The target is mutator protein MutT4 from Atribacterota, or possibly one domain of it. The site centres on its stretch from position 118 to 127, where an aromatic loop lies between polar helical residues, with another loop and several strands nearby. The binder is a nanobody, and both chains are numbered sequentially, without an antibody numbering scheme. Every structure and outcome here is computed, and none comes from an experiment.

Target sequence: MNITNVQACGGIVRKFEGQNQYILLIRKKNSPLWTLPKGHQENHESDQETAIREVQEETGYQCNIEKTAGEIKFQYQKNGQSFFERVKYFVMIPENNINAFDTEEIEEVRWVEIKEAKNFLFYQNEKDLIQIIIEKKF

Starting nanobody: EVQLVESGGGLVQTGDSLRLSCAASGSDLRFSTMAWFRQAPGKQRELVARVDSDGIIIYADFAKVRFTISRDTAKQTVYLQMSSLRPEDTAVYYCAVGRAASAYWGQGTQVTVSS

This is the structural model for those sequences.
């Protein structure tokens, strides 16, 4: 009964234009699905460092963390091995766009109005997380 | 563990209708997004229609008038009713289900529309 624990971190990168709040979504190569940027934690990283690095790699934005947004947990199997993954999300503010995301893994990066994000996101846990931000005016 | 099996594809003529079905097994789909995607040769897979767990339906622009997505939660099945088919609708149609943190895909069913 081997369960491998995996830690990932991601970001809800946001900006405001007037009264409208926008968040950053990604779409991976060869996938039609939109998701929040996230990735696996590397050795010696804090959760915040992982989120900042993965968001920059996947979106090209250098960001500062504003606050913790929440955590998603799930189990899956790969090649007969069981995994337990935790993804911690942070609300983030972009400071700089170096306009260089990982084009080997990422097809598109898009700013989406937060009220419309549920129409892009496919995973229920991500939709639920965004809904909480909307409802509580994070 | 979630398995999706599409059916209902085939060769039809311009103007015909088809109903695609996607039966799911191995999981409870009441809290899932269910969707149809399509991929024509040499093109990227694109959304056709989706229905969320709360009943909200989104269609791609090309599908809004001619296609209808529905689901039967008791049978764990999602349908795509396609009307007024055109040759540009020729593609492999894939069923997809969005779970908590995972997406599951069927193997696809071919739809070919001849002139």
């Amino acid at each position: 009964m081997n369960i491998t624990n995996v830690q990932a971190c991601g970001g809800i990168v946001r900006k405001f234009e007037g009264q409208n709040q926008y968040i950053l979504l990604i779409r991976k190569k060869n996938s039609p699905l939109w998701t929040l940027p996230k990735g696996h934690q590397e050795n010696h990283e804090s959760d915040q460092e992982t989120a900042i690095r993965e968001v920059q790699e996947e979106t090209g934005y250098q960001c500062n963390i504003e606050k913790t947004a929440g955590e998603i947990k799930f189990q899956y199997q790969k090649n007969g091995q069981s995994f337990f993954e935790r993804v911690k999300y942070f609300v983030m503010i972009p400071e700089n766009n170096i306009n260089a995301f990982d084009t080997e893994e990422i097809e598109e990066v898009r700013w989406v109005e937060i009220k419309e994000a549920k129409n892009f996101l496919f995973y229920q846990n991500e939709k639920d997380l965004i809904q909480i931000i909307i409802e509580k005016k994070f | 563990e979630v398995q999706l099996v599409e059916s209902g594809g085939g060769l039809v003529q311009t103007g015909d209708s088809l109903r695609l079905s996607c039966a799911a097994s191995g999981s409870d789909l009441r809290f899932s997004t269910m969707a149809w995607f399509r991929q024509a040769p040499g093109k990227q897979r694109e959304l056709v229609a989706r229905v969320d767990s709360d009943g909200i339906i989104i269609y791609a622009d090309f599908a809004k008038v001619r296609f209808t997505i529905s689901r039967d939660t008791a049978k764990q099945t999602v349908y795509l009713q396609m009307s007024s088919l055109r040759p540009e609708d020729t593609a492999v149609y894939y069923c997809a289900v969005g779970r908590a943190a995972s997406a599951y895909w069927g193997q696809g069913t071919q739809v070919t529309v001849s002139s």

What does proline in place of Asp52, in the binder's CDR2, do?

Prediction: The design is predicted to bind much worse than the start. Asp52 forms a salt bridge with target Lys127, whereas the mutant finds no reliable pose. Proline removes the charge and restricts the backbone, and either could be responsible.

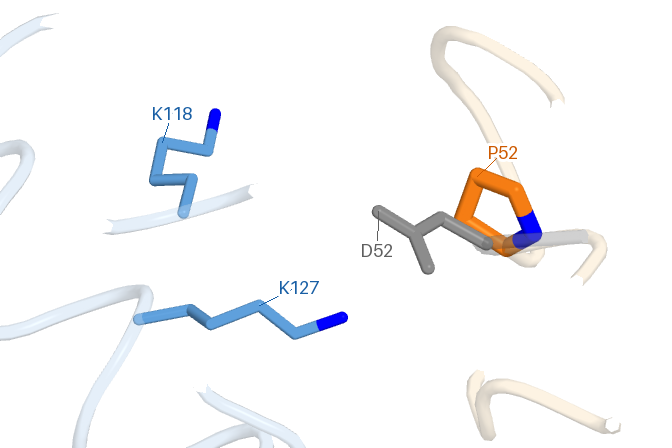
Proline in place of Asp52 near target Lys118 and Lys127, with the old side chain gray, the new one orange and target residues blue. Here and below, any dashes link polar atoms that lie close in one sampled model; the text counts only contacts that most of the models share.

How does the starting design respond to lysine in place of Arg50, lysine in place of Ser102 and serine in place of Ala103?

Prediction: Predicted affinity is about unchanged, so the start remains the best design so far. In CDR2, Arg50 hydrogen-bonds to the target backbone at Lys118, Asn119 and Leu121, and lysine keeps the latter two. In CDR3, Lys102 reaches target Tyr76, while Ser103 trades target Phe122 for Tyr123. Binder Thr33 gains a backbone partner in Phe122, but CDR3 loses backbone bonds to target Gln124 and Asn125. Gains and losses may cancel.

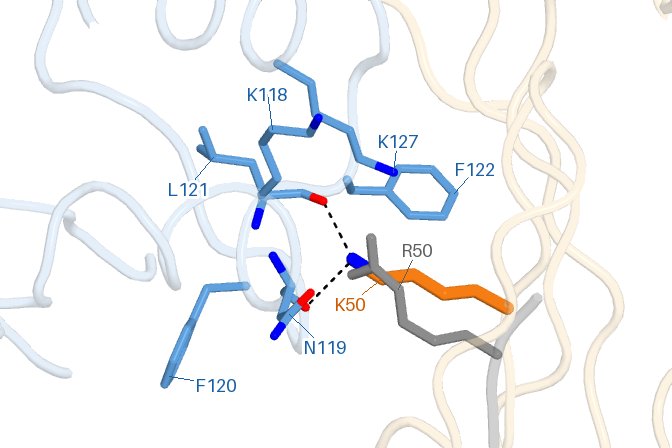
Lysine in place of Arg50, with target Lys118, Asn119, Leu121 and Lys127.

What about glutamine in place of Thr33, in CDR1?

Prediction: Predicted affinity decreases sharply. Thr33 rests against target Phe122 and hydrogen-bonds to Lys127. Glutamine is also polar, but its longer side chain may not fit, and no dependable pose emerges.

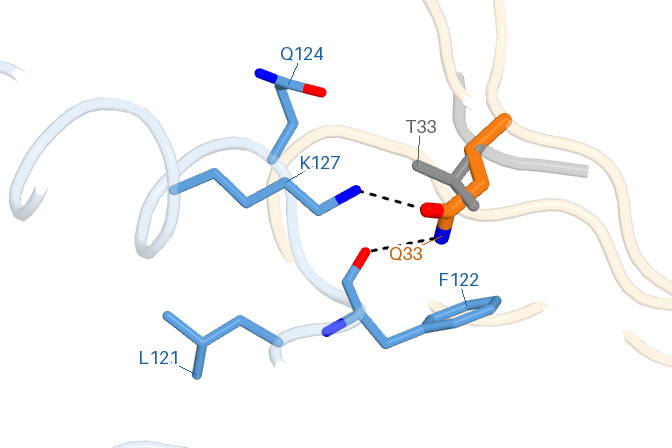
Glutamine in place of Thr33, with target Phe122, Gln124 and Lys127.

How does isoleucine in place of Ala100, in CDR3, fare?

Prediction: This design is predicted to bind worse. The backbone of Ala100 bonds to those of target Gln124 and Asn125, while the mutant's placement is uncertain. A branched, oily side chain may suit these polar neighbours poorly.

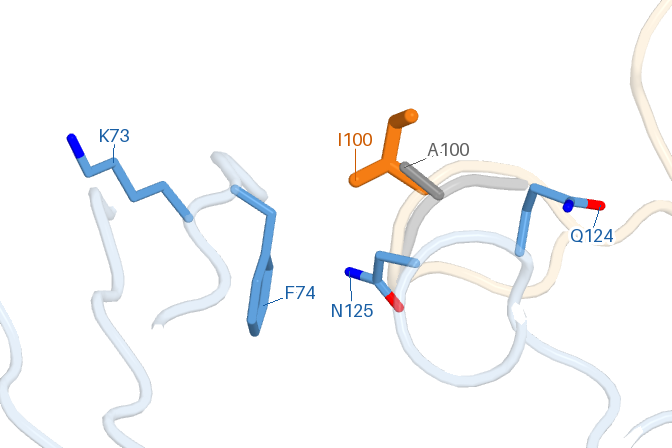
Isoleucine in place of Ala100, with target Phe74, Gln124 and Asn125.

And glutamine in place of Ala100?

Prediction: Predicted affinity increases, making this the best design so far. Gln100 lies against target Gln124 instead of bonding to its backbone, keeps the backbone pairing with Asn125 and adds another bond to that residue. The position evidently has room for a larger side chain, perhaps provided it is polar or flexible.

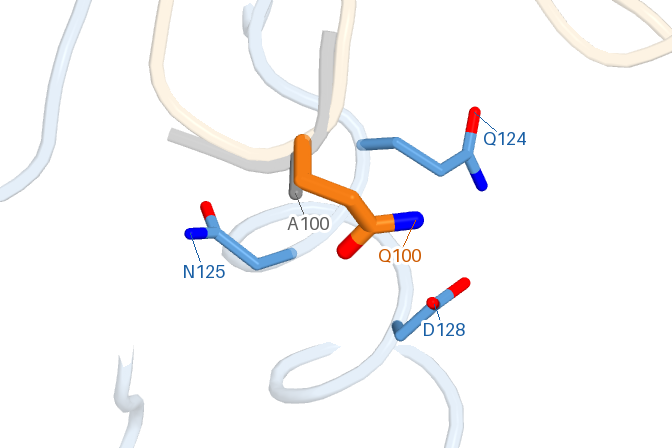
Glutamine in place of Ala100, with target Gln124, Asn125 and Asp128.

With Gln100 carried forward, what comes of serine in place of Ala103 alone?

Prediction: The design is predicted to bind worse. Ser103 keeps alanine's contact with target Phe122 and adds Tyr123, and binder Ser53 gains a bond to target Gln124. However, binder Ala96 leaves Phe122, and Arg99 and Gln100 each lose a backbone bond to the target. A hydroxyl beside the aromatic rings may unsettle CDR3.

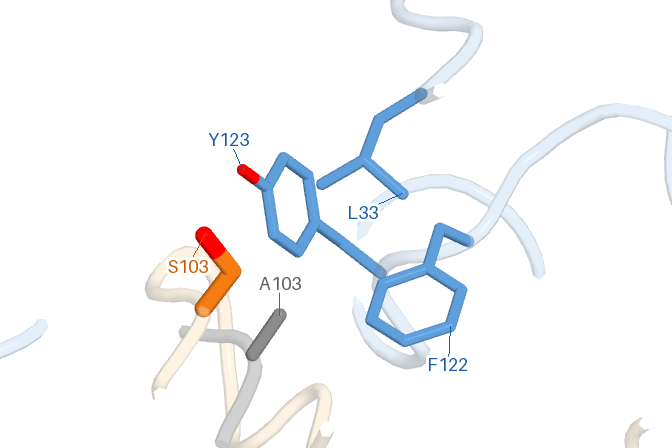
Serine in place of Ala103, with target Leu33, Phe122 and Tyr123.

Next door in CDR3, what is the effect of proline in place of Ser102?

Prediction: This design is predicted to bind better and becomes the best so far. Both residues only graze target Tyr123, so the benefit is probably indirect, with proline shaping the loop. Binder Thr33 gains bonds to target Gln124 and the Phe122 backbone, and Ser53 also bonds to Gln124. Meanwhile binder Ala35 leaves Phe122, and Gln100 loses its bonds to target Asn125.

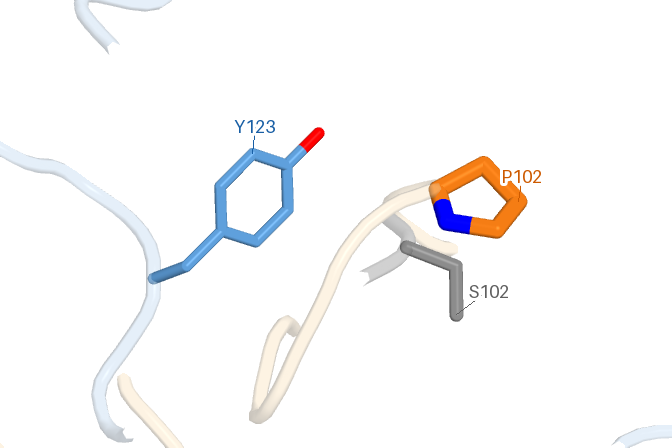
Proline in place of Ser102, beside target Tyr123.

With Pro102 retained, how does aspartate in place of Thr33 perform?

Prediction: It is predicted to bind far worse, with no trustworthy pose. Thr33 now bonds to target Phe122, Gln124 and Lys127. Aspartate could in principle pair with the lysine, but it normally cannot donate a hydrogen bond and lacks threonine's methyl group for packing.

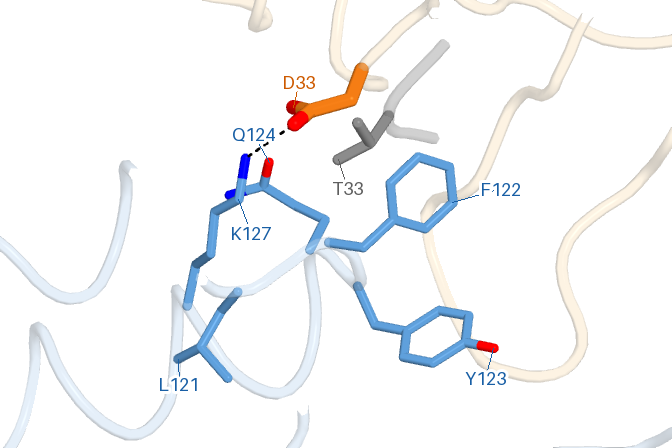
Aspartate in place of Thr33, with target Phe122, Gln124 and Lys127.

What follows from tryptophan in place of Thr33, leucine in place of Ala101 and leucine in place of Pro102?

Prediction: Predicted affinity decreases greatly, and the binder cannot be placed reliably. The large ring replaces Thr33's bonding hydroxyl, while the leucines add bulk by target Tyr123, which Ala101 contacts and Pro102 brushes. Position 33 is a plausible culprit, though the mutations are not separated.

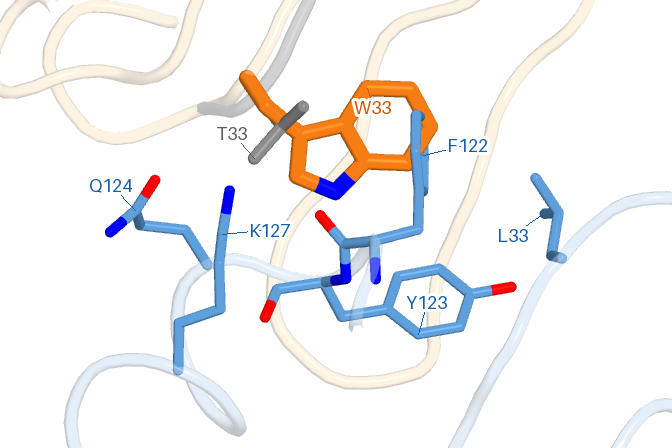
Tryptophan in place of Thr33, with target Phe122, Tyr123, Gln124 and Lys127.

What does isoleucine in place of Val97, at the base of CDR3, change?

Prediction: Predicted affinity holds roughly steady, and the mutation is not kept. Either side chain makes only marginal contact with target Phe122. Binder Phe37 loses its contact with that ring and Asp52 its salt bridge, so the contacts do not explain the even result.

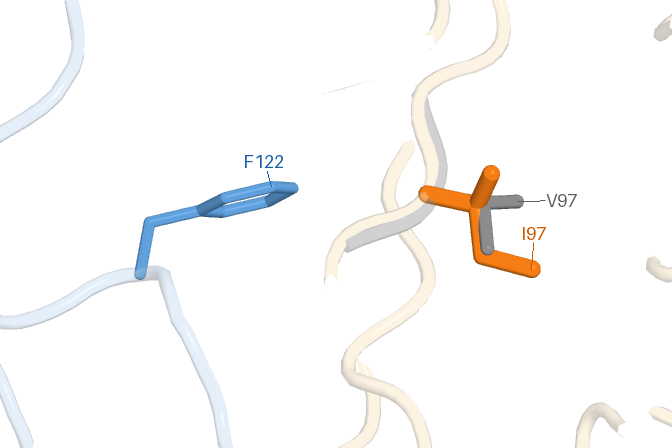
Isoleucine in place of Val97, near target Phe122.

How about leucine in place of Ile58, serine in place of Gln100 and glutamate in place of Ala101?

Prediction: The design is predicted to bind better, and all three mutations enter the best design so far. In CDR2, Leu58 sits against target Asn119 as isoleucine does. Ser100 keeps glutamine's contact with target Phe74 and adds a hydrogen bond to Asn125. Glu101 stays against target Tyr123 and forms salt bridges with Lys28 and Lys38, though binder Phe37 leaves Phe122. The charge pairing is an appealing explanation, but no design isolates it.

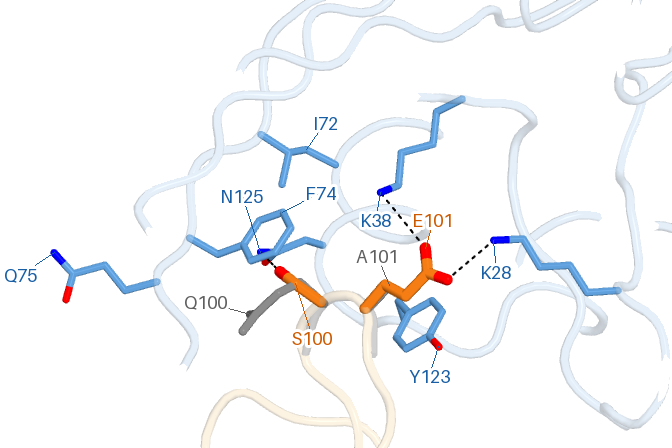
Serine in place of Gln100 and glutamate in place of Ala101, with target Lys28, Lys38, Phe74, Tyr123 and Asn125.

What happens with leucine in place of Ile56, in CDR2?

Prediction: The design is predicted to bind about as well and is set aside. Ile56 has no consistent partner, whereas leucine reaches target Lys118. This seemingly peripheral contact adds little.

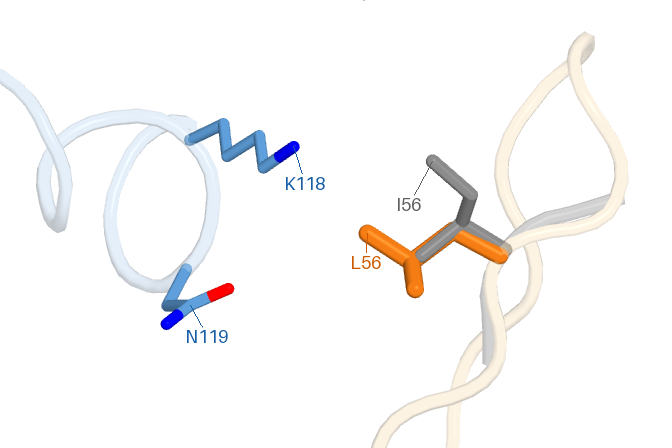
Leucine in place of Ile56, with target Lys118 and Asn119.

And methionine in place of Thr33?

Prediction: A large decrease in predicted affinity follows, with no settled pose. Methionine could pack against target Phe122, but it is longer and cannot reproduce threonine's hydrogen bonds. Taken together, the substitutions here suggest a need for both small size and a neutral hydroxyl.

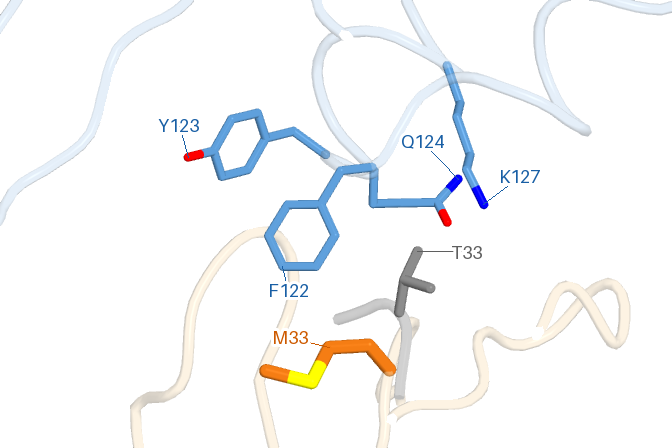
Methionine in place of Thr33, with target Phe122, Tyr123, Gln124 and Lys127.

What results from leucine in place of Ile56, alanine in place of Gly98 and serine in place of Ala103?

Prediction: The combination is predicted to bind worse. Leu56 again meets target Lys118. Ala98 contacts target Phe122 and Tyr123 but gives up glycine's backbone bond to Gln124. Ser103 only skims the rings that alanine packs against, and loses its backbone bond to Tyr123. Despite new packing elsewhere, binder Arg50 loses its bond to target Asn119, and Glu101 its bridge to Lys28. Since Leu56 alone is neutral, the CDR3 mutations are likelier causes.

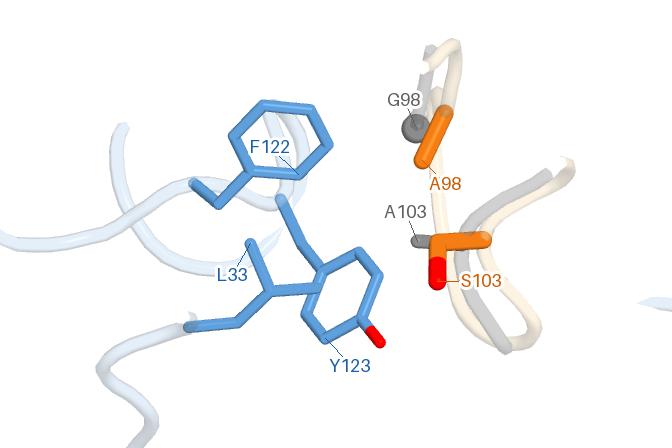
Serine in place of Ala103 and alanine in place of Gly98, with target Leu33, Phe122 and Tyr123.

How does aspartate in place of Ser53 do alongside leucine in place of Ile56 and serine in place of Ala103?

Prediction: Predicted affinity decreases. In CDR2, Asp53 still touches target Gln124 but lacks serine's hydrogen bonds to it, and Leu56 contacts Lys118. Ser103 holds target Tyr123 but not Phe122. The binder's Arg50 and Glu101 again lose their links to target Asn119 and Lys28, respectively. Asp53 and Ser103 could both contribute.

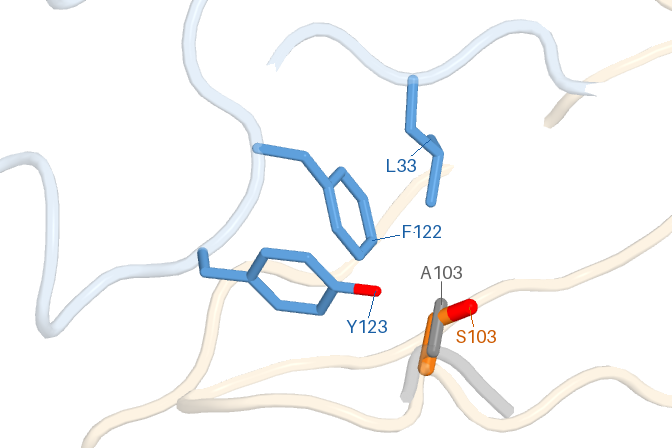
Serine in place of Ala103, with target Leu33, Phe122 and Tyr123.

What does lysine in place of Ala96, where CDR3 begins, bring?

Prediction: The design is predicted to bind much worse, and no credible pose is found. Ala96 lies just within reach of target Phe122, where a long, charged side chain probably crowds the ring or disturbs the nanobody itself.

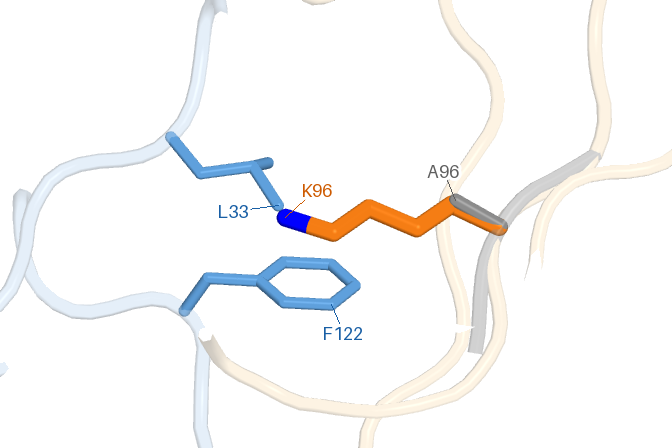
Lysine in place of Ala96, with target Leu33 and Phe122.

The best design overall carries Leu58, Ser100, Glu101 and Pro102. It is predicted to bind far better than the start, and its interface is modelled with confidence.

Final nanobody: EVQLVESGGGLVQTGDSLRLSCAASGSDLRFSTMAWFRQAPGKQRELVARVDSDGIILYADFAKVRFTISRDTAKQTVYLQMSSLRPEDTAVYYCAVGRSEPAYWGQGTQVTVSS

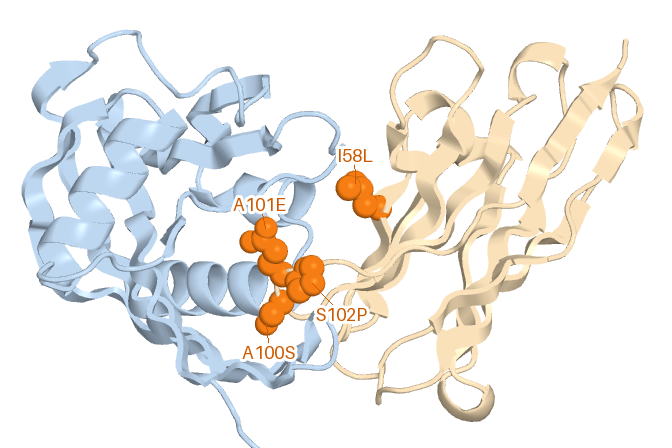
The final complex, with the target pale blue, the binder pale orange and side chains that differ from the start as orange spheres.

Against this target, the predictions favor small binder residues around Phe122 and Tyr123: threonine at 33, alanine at 96 and 103, and probably glycine at 98. Polar groups meet the flanking target residues, with Arg50 bonding to the backbone near Asn119, Asp52 pairing with Lys127, Ser53 bonding to Gln124, and the backbone at 98 and 99 engaging Gln124 and Asn125. In CDR3, the favored pattern is a polar residue at 100, glutamate at 101 facing target Lys28 and Lys38, and proline at 102. The binder's framework residues Phe37 and Trp105 cover target Pro32 and Leu33 with their rings. The predictions argue against bulk or charge at 33, proline at 52, lysine at 96, isoleucine at 100 and serine at 103.